# Editing an antibody against the PI3Kα adaptor-binding domain

The starting design is an antibody Fv modelled against the adaptor-binding domain (ABD) of human phosphatidylinositol 4,5-bisphosphate 3-kinase catalytic subunit alpha, with its heavy-chain loops lying across the domain's strands. Every structure here is a prediction, and every outcome is computed from those structures rather than measured.

Target sequence: MPPRILVECLLPNGMIVTLECLREATLITIKHELFKEARKYPLHQLLQDESSYIFVSVTQEAEREEFFDETRRLCDLRLFQPFLKVIEPV

Starting design: VH: EVQLVQSGAEVKKPGSSVKVSCKASGYTFTNLFLHWVRQAPGQGLEWIGEIIPLLDLPKYNQKFKDRATLTVDKSTSTAYMELSSLRSEDTAVYYCARDSVTTFGSILEVWGQGTLVTVSS VL: DIQMTQSPSSVSASVGDRVTITCKASQSIKNGLAWYQQKPGKSPKLLIYKASKLQSGVPSRFSDSGSGTDFTLTISSLQPEDFATYFCQQFYRFPATFGGGTKVEIK

Co-folded model of the target and the binder:
Amino acid sequence: MPPRILVECLLPNGMIVTLECLREATLITIKHELFKEARKYPLHQLLQDESSYIFVSVTQEAEREEFFDETRRLCDLRLFQPFLKVIEPV
Amino acid sequence: EVQLVQSGAEVKKPGSSVKVSCKASGYTFTNLFLHWVRQAPGQGLEWIGEIIPLLDLPKYNQKFKDRATLTVDKSTSTAYMELSSLRSEDTAVYYCARDSVTTFGSILEVWGQGTLVTVSS
Amino acid sequence: DIQMTQSPSSVSASVGDRVTITCKASQSIKNGLAWYQQKPGKSPKLLIYKASKLQSGVPSRFSDSGSGTDFTLTISSLQPEDFATYFCQQFYRFPATFGGGTKVEIK
């Protein structure tokens, strides 16, 4: 895994934001940077505070996973591709 | 306007294959799950599988895993469902449907018009 | 797989009646339930999904209640356009599964 990774993030308001992340970045850090970037666009008004959301993705085992432990690092998630979706958990 | 437009009705013989298309418009095709569901005449709904075009990664209901193939063509914003080794019990209306932007489940927010596939000798 | 059991299988009702449809999950699905309406010859239409969100254009006479395993769709005052088949669907766990449907028909 290269030291910096482009991660595509899909937000619940339909925005797609691409972030350049350190491989060791935690989900906490990535989520903060994501919502900071989203505030640059008018559609951010449809979003709740970042604490209302979690990341989800597809793992290398082809399983959907909800990442409730946001202290995990990007390099440790075993993502199929560097894609993260943001949802409000059920 | 978000739309899913499916290919026309098909009549097939047992043992053959069918490929149903679903053309999407009005949203970003690559980043939402697209699902396939079928409904036999007078029956309930049965989920076949899903694909998110961004990852080109299908996932199947175990019942259909050996016979169904889900693919996408990103350049035309079109999804395909192919079902092989057809039997008479595969006679059904086949739907494509798009997932919600707010969930990571199988909420079918937008539906295609359906494609009747009839399998008879 | 999570089995969804819907009851009744049909109900005969008159315009203006209150109609209640139930859906039971074989294990907890928390709030992960959606309701669909299907008229003859048409594709299903999303009505309600949990988080109390009516789909755009769905009349307020439709409501749902429940969590965990027991869920109810209510039509407070049945209208002529509401005669249809109604399905519940869980979206909590893979694979998605549907109830068997409830046909609401003219008495």

The prefixes H: and L: mark the antibody's heavy and light chains, and residues without a prefix belong to the target. Numbering is sequential along each chain and follows no antibody scheme.

In CDR-H1, H:Asn31 rests on Leu10 and H:Phe33 on Arg64. CDR-H2 covers a largely hydrophobic patch, with H:Ile52 and H:Leu54 against Phe83, H:Leu55 against Val58 and Gln81, and H:Leu57 against Phe80. Salt bridges join H:Glu50 to Arg64 and H:Lys59 to Glu63. In CDR-H3, H:Thr103 makes a backbone hydrogen bond to Lys85, while H:Phe104 makes one to Arg64 and lies among Val56, Ser57, Arg64, Lys85 and Ile87. Each round edits the best design so far and is judged against it.

Round 1. The edit H:V101L is favored by the calculation and is carried forward. Valine at this CDR-H3 position only grazes Pro12 and Lys85, whereas leucine settles against Gly14. Glycine has no side chain and leaves its strand's backbone exposed, so the longer leucine probably covers a surface that valine cannot reach.

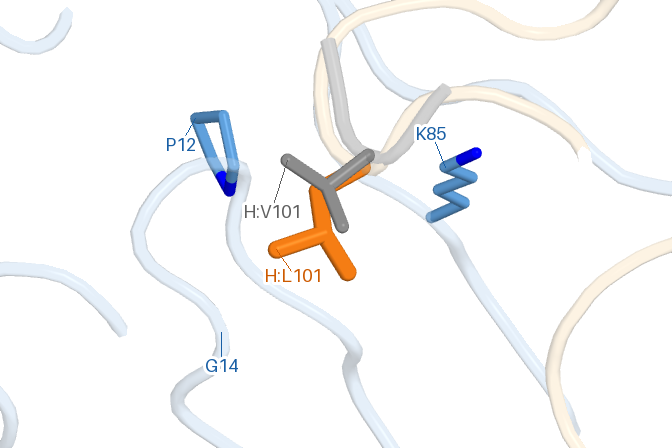
H:V101L beside Pro12, Gly14 and Lys85, with the old side chain in gray, the new one in orange and the target's residues in blue. In every panel, a dashed line is a polar contact in that particular model; the discussion ignores those that don't recur across predictions.

Round 2. With H:L54I, the calculation shows no real preference, and leucine stays. Leucine lies against the ring of Phe83, while isoleucine gives up that contact and makes a backbone hydrogen bond to Gln81. The two isomers branch at different carbons, and the resulting exchange of contacts seems roughly even.

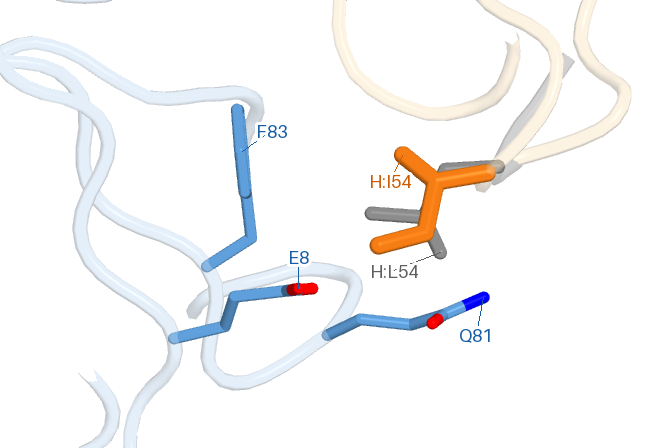
H:L54I with the target's Glu8, Gln81 and Phe83.

Round 3. Together, H:L55I and L:K53T come out level with the best design so far and are set aside. H:Ile55 keeps Val58 and Phe80 but loses Gln81, and threonine in CDR-L2 removes the salt bridge from L:Lys53 to Glu88. Elsewhere, H:Asn31 gains contact with Leu10. Either the bridge is worth little or the other changes offset its loss.

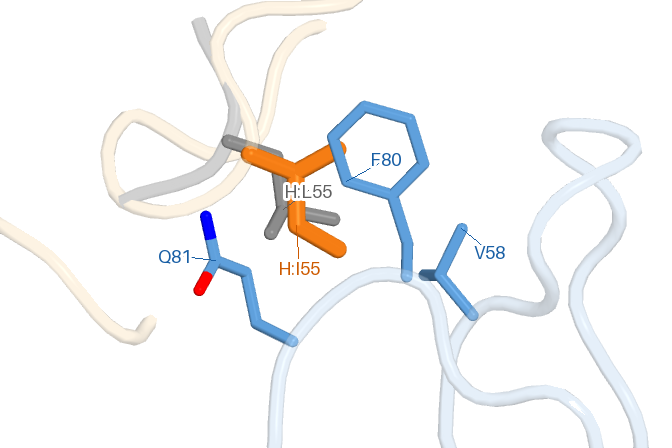
H:L55I near the target's Val58, Phe80 and Gln81.

Round 4. The pair H:E50W and L:G32Y is strongly disfavored and is dropped. Beforehand, H:Glu50 pairs with Arg64, and L:Gly32 in CDR-L1 just brushes Val90. Afterward, the antibody cannot be placed reliably, so no new contacts can be trusted. Both edits add a large ring and may crowd the interface, but their effects cannot be separated.

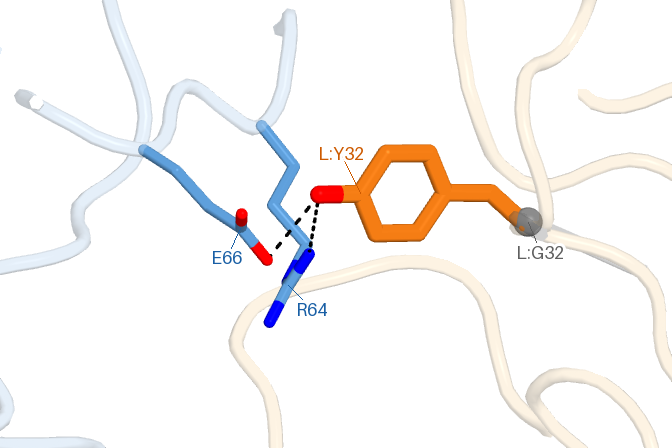
L:G32Y with the target's Arg64 and Glu66, the old binder overlaid on the new pose.

Round 5. Combining H:I52F with H:T102V gives a design the calculation favors, and both edits are kept. H:Ile52 has only a marginal contact with Phe83 at this stage, while phenylalanine meets both Phe83 and Val58. H:Val102 sits on Pro12 as threonine did, with a methyl in place of the hydroxyl. Fuller coverage of nonpolar surface is a plausible reason, though neither edit is tested alone.

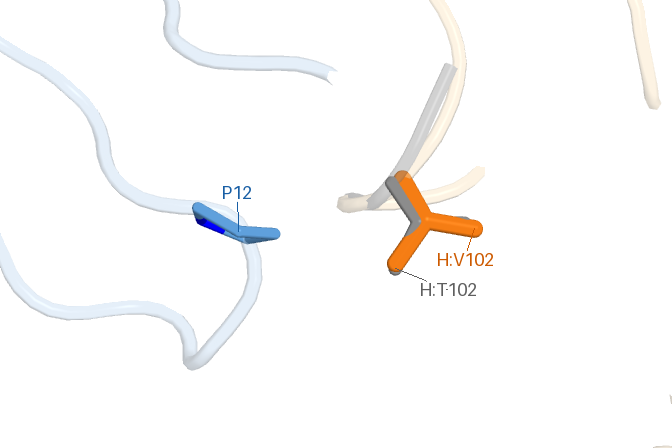
H:T102V beside the target's Pro12.

Round 6. The edits H:F104P, L:K53T and L:F94Y are disfavored as a set and discarded. H:Phe104 spans Val56, Ser57, Val58, Arg64 and Lys85 and makes a backbone hydrogen bond to Arg64; proline holds no lasting contact. L:Thr53 loses the Glu88 salt bridge, while L:Tyr94 gains a hydrogen bond to Arg64. The antibody shifts, bringing CDR-H1 onto Glu8 and Phe83 but pulling H:Phe52 off Phe83 and H:Leu55 off Val58 and Gln81. Removing the central aromatic ring is the likeliest cause.

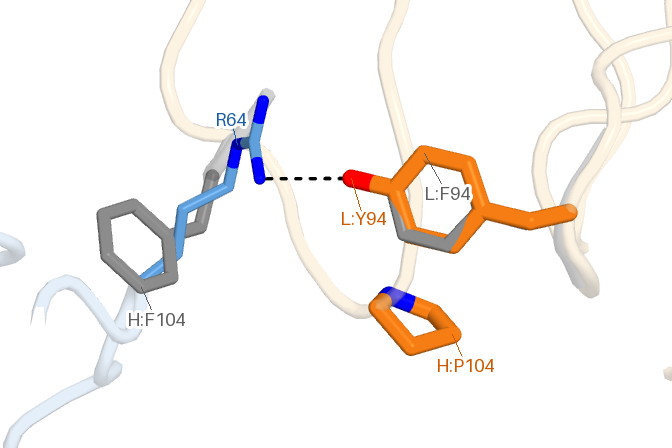
H:F104P and L:F94Y around the target's Arg64, the old binder overlaid on the new pose.

Round 7. Applied together, H:S100D, H:F104V and L:N31S are heavily disfavored, and none is retained. Before the edits, H:Ser100 makes a backbone hydrogen bond to Lys85, H:Phe104 covers its broad patch and L:Asn31 skims Val90. The edited antibody has no dependable placement. Valine may be too small to stand in for the ring, although the other edits, including the new negative charge, could also contribute.

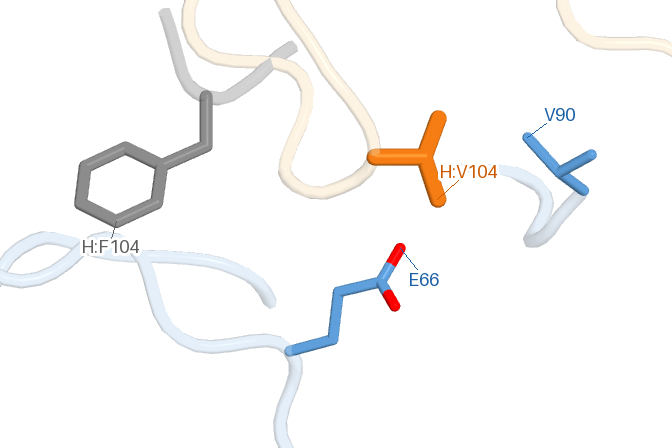
H:F104V with the target's Glu66 and Val90, the old binder overlaid on the new pose.

Round 8. On its own, H:N31M is favored and joins the best design so far. Asparagine here touches Phe83, and methionine extends that contact to Glu8 and Ile16. H:Lys59 also gains a hydrogen bond to the Ala62 backbone, and H:Phe104 reaches Phe83. A long, flexible, nonpolar side chain appears to fit across these strands better than a short amide.

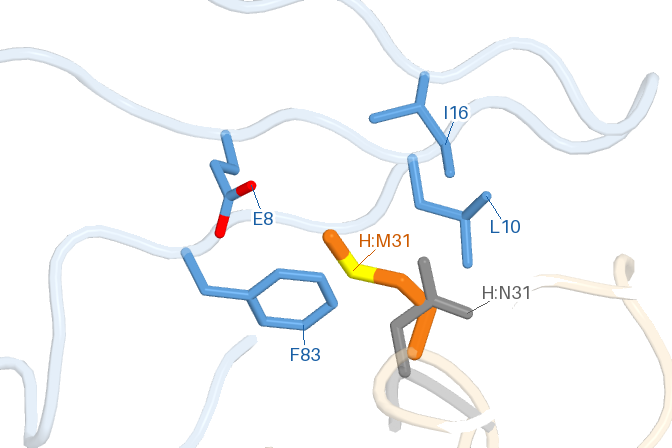
H:N31M among the target's Glu8, Leu10, Ile16 and Phe83.

Round 9. For H:D99E with L:F94Y, the calculation is indifferent, so neither is adopted. The longer glutamate keeps aspartate's salt bridge to Lys85 and adds one to Arg64, which also forms a hydrogen bond with L:Tyr94. Packing grows at Leu10, and H:Phe33 replaces H:Phe104 on Val58. However, the backbone hydrogen bonds from H:Leu101 to Lys85 and H:Phe104 to Arg64 disappear, perhaps cancelling the gains.

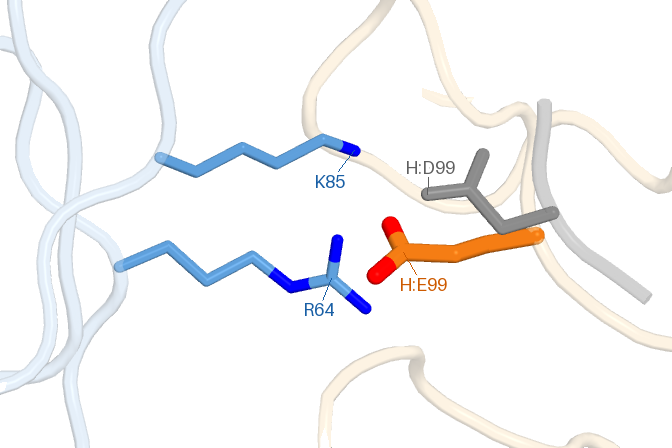
H:D99E with the target's Arg64 and Lys85.

Round 10. Alone, H:D99E is neither favored nor disfavored, and aspartate remains. Either acid pairs with Lys85. New packing appears at Gln81, Leu10 and Ile87, but the same backbone hydrogen bonds are lost and H:Phe104 leaves Val58. The extra methylene seems to rearrange CDR-H3 without a net benefit.

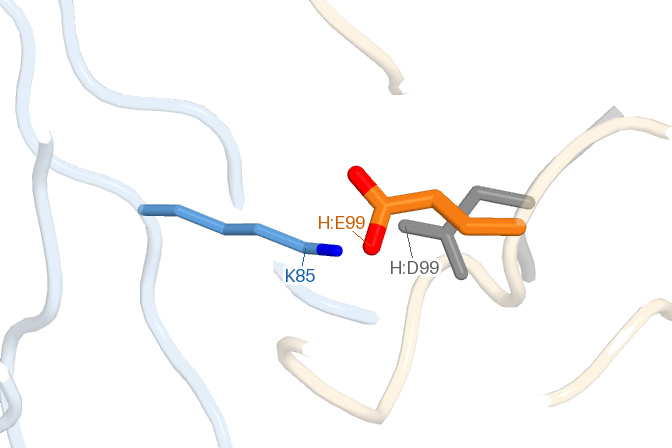
H:D99E beside the target's Lys85.

Round 11. The edit L:K30R makes no appreciable difference and is left out. Lysine scarcely reaches Val90, whereas arginine lies against it and hydrogen bonds to its backbone. Among other shifts, H:Lys59 loses its bond to Ala62 and approaches the like-charged Arg64, which may offset the gain. A contact with the last residue of the target chain may also be worth little.

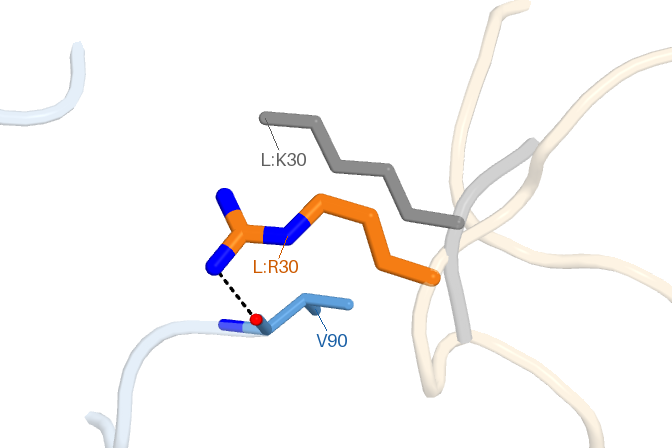
L:K30R next to the target's Val90.

Round 12. The combination of H:L55I, H:D99E and L:K30R is slightly favored, and all three go forward. H:Ile55 keeps leucine's contacts with Val58, Phe80 and Gln81, H:Glu99 keeps the Lys85 bridge, and L:Arg30 has no persistent partner. H:Phe33 takes over Val58 from H:Phe104 and H:Leu101 gains Leu10, while the backbone bonds lost in round 9 go again. None of these edits brought a gain in earlier rounds, and the contacts do not clearly explain this small one.

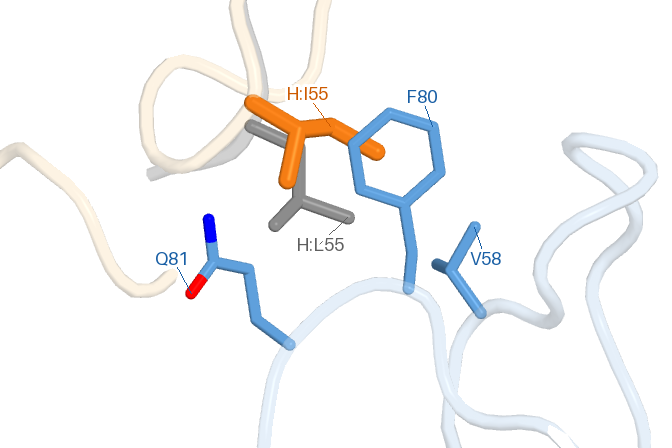
H:L55I with the target's Val58, Phe80 and Gln81.

Round 13. A design carrying H:F52I, H:L54V and H:V102R is disfavored and goes no further. H:Ile52 loses Val58, and H:Val54 loses Phe83 while adding a backbone hydrogen bond to Gln81. H:Arg102 trades valine's seat on Pro12 for glancing contacts with Pro12, Ile87 and Glu88, forming no salt bridge. H:Lys59 also lets go of Ala62. Each edit thins the hydrophobic packing, which probably accounts for the result.

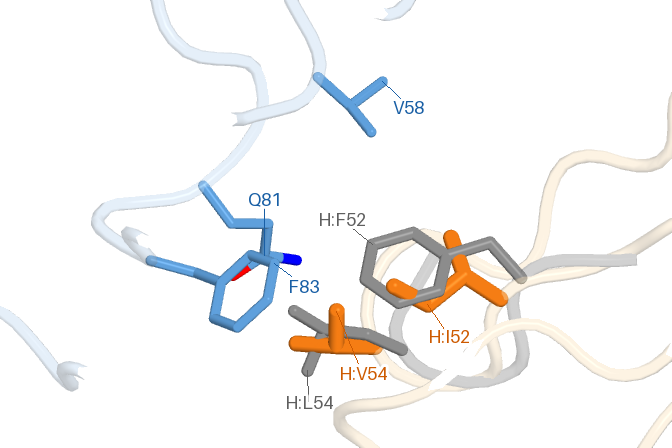
H:L54V and H:F52I near the target's Val58, Gln81 and Phe83.

Round 14. Tested by itself, L:F94Y leaves the outcome essentially unchanged and is not kept. Phenylalanine at this CDR-L3 position has no stable contact, and tyrosine only brushes Arg64. Heavy-chain contacts reshuffle, with H:Glu99 gaining Arg64 and H:Ile55 moving from Gln81 to Ala62. The added hydroxyl appears to offer little here.

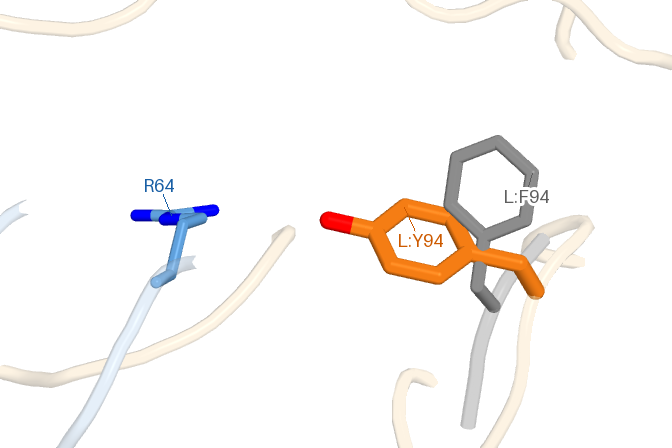
L:F94Y beside the target's Arg64.

Round 15. The set H:E50Y, H:L57Y and L:N31W roughly ties with the best design so far, which stands. H:Tyr50 replaces the Arg64 salt bridge with a hydrogen bond and packing, while H:Glu99 switches its bridge from Lys85 to Arg64. H:Tyr57 adds Phe80 to its Ala62 contact, and L:Trp31 rests on Val90, which asparagine only grazed. The charge of H:Glu50 thus seems replaceable, at least when Arg64 finds other partners.

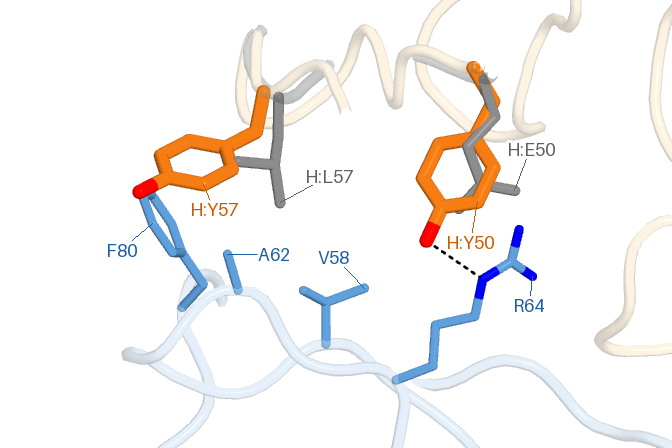
H:L57Y and H:E50Y with the target's Val58, Ala62, Arg64 and Phe80.

Round 16. Pairing H:L57F with L:A96Y is favored by the calculation, and both are carried forward. H:Phe57 lies on Ala62 as leucine did. In CDR-L3, alanine has no regular contact, but the much longer tyrosine hydrogen bonds to Arg64. That bond is an attractive explanation, yet the larger ring against Ala62 may also help, and neither edit is isolated.

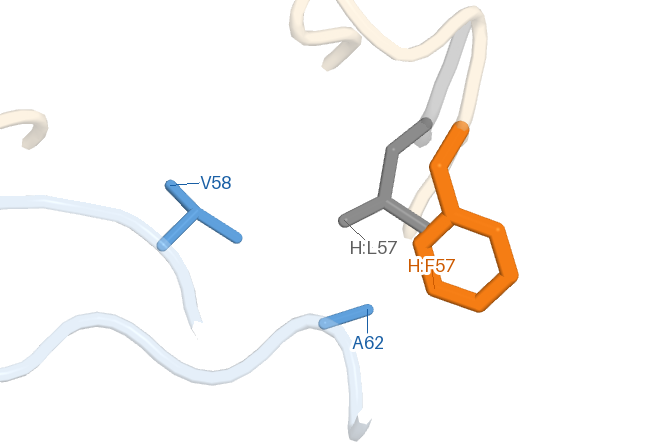
H:L57F near the target's Val58 and Ala62.

Round 17. With H:F52I, H:F57L and H:V102P, the design is strongly disfavored and the edits are dropped. H:Ile52 again loses Val58, while H:Leu57 touches Ala62 and Phe80. H:Pro102 leaves Pro12 and makes a backbone-to-backbone hydrogen bond with Glu88. Despite some new contacts elsewhere, H:Leu101 loses Leu10 and H:Gly105 loses its backbone bond to Arg64. Proline may reshape CDR-H3, compounding the removal of two rings from CDR-H2.

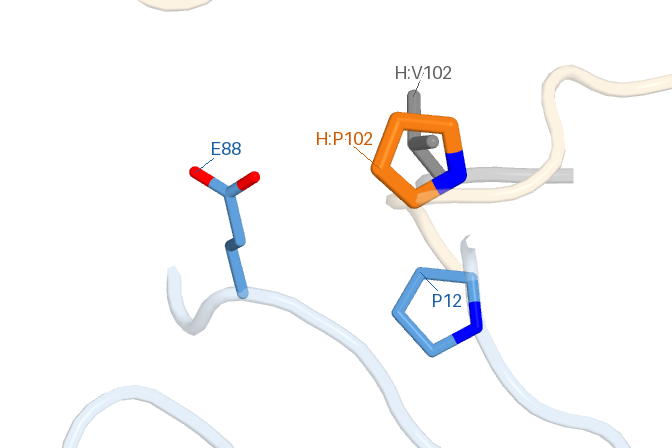
H:V102P with the target's Pro12 and Glu88.

Round 18. The single edit H:T28M is neutral in the calculation, so threonine stays. Both side chains rest on Ile16. Unlike the methionine of round 8, this one finds no additional partner, which may be why its length brings nothing.

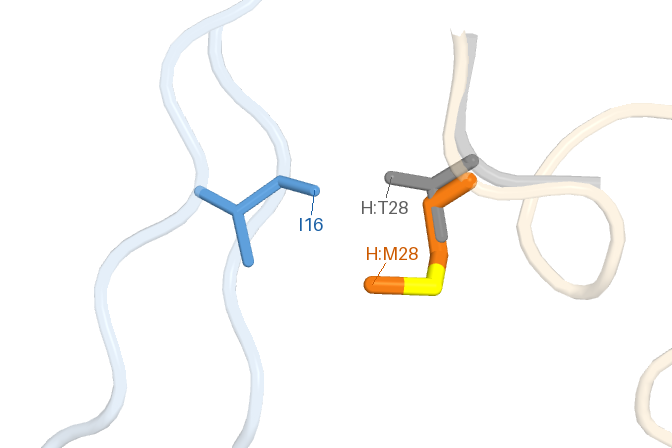
H:T28M beside the target's Ile16.

Round 19. After H:F57Y, the calculation leans neither way, and phenylalanine is retained. Either ring sits on Ala62, and the hydroxyl forms no hydrogen bond with the target. H:Leu101 gains Pro12 as H:Ile55 loses Val58, apparently an even trade.

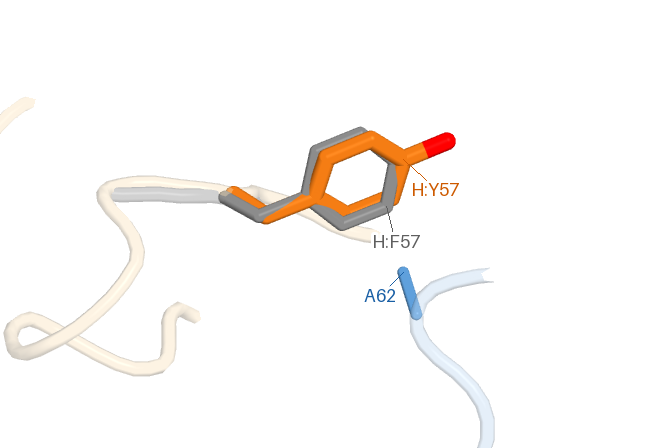
H:F57Y next to the target's Ala62.

The best design overall is the one from round 16. It carries H:N31M, H:I52F, H:L55I, H:L57F, H:D99E, H:V101L, H:T102V, L:K30R and L:A96Y. The calculation favors it over the start by a large margin and predicts its interface with confidence.

Final design: VH: EVQLVQSGAEVKKPGSSVKVSCKASGYTFTMLFLHWVRQAPGQGLEWIGEIFPLIDFPKYNQKFKDRATLTVDKSTSTAYMELSSLRSEDTAVYYCARESLVTFGSILEVWGQGTLVTVSS VL: DIQMTQSPSSVSASVGDRVTITCKASQSIRNGLAWYQQKPGKSPKLLIYKASKLQSGVPSRFSDSGSGTDFTLTISSLQPEDFATYFCQQFYRFPYTFGGGTKVEIK

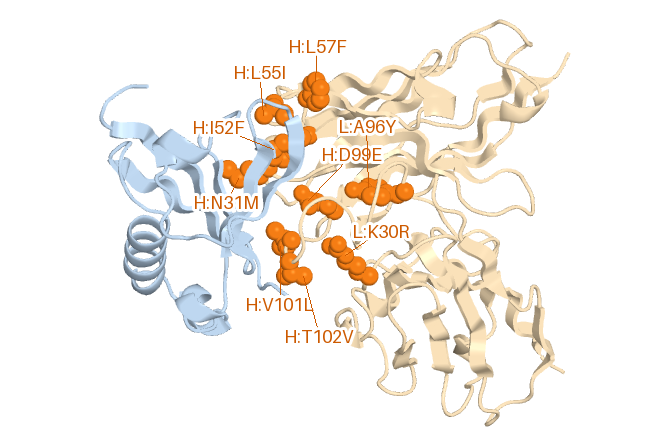
The whole final complex, with the target in pale blue, the binder in pale orange and the side chains that differ from the start as orange spheres.

Against this target, the predictions favor broad hydrophobic coverage by the heavy chain. H:Met31 supplies a long nonpolar side chain across Glu8, Leu10, Ile16 and Phe83, and H:Leu101 reaches Leu10 and Gly14; each is supported by a single edit. Grouped edits point to an aromatic ring at H:52 for Val58 and Phe83, and a small nonpolar residue at H:102 for Pro12. Leucine or isoleucine serves at H:54 and H:55, and phenylalanine or tyrosine at H:57. H:Phe104 appears to anchor the pose over Val56, Ser57 and Arg64.

The predictions also favor keeping partners for the charged residues: an acid at H:99 for Lys85, H:Lys59 for Glu63, and H:Glu50 with L:Tyr96 for Arg64, although tyrosine at H:50 is tolerated in one combination. Extra contacts at Val90 bring no clear gain in predicted binding. The changes to avoid, all seen only alongside other edits, are replacing H:Phe104 with proline or valine, shrinking H:Phe52, placing arginine or proline at H:102, and combining tryptophan at H:50 with tyrosine at L:32.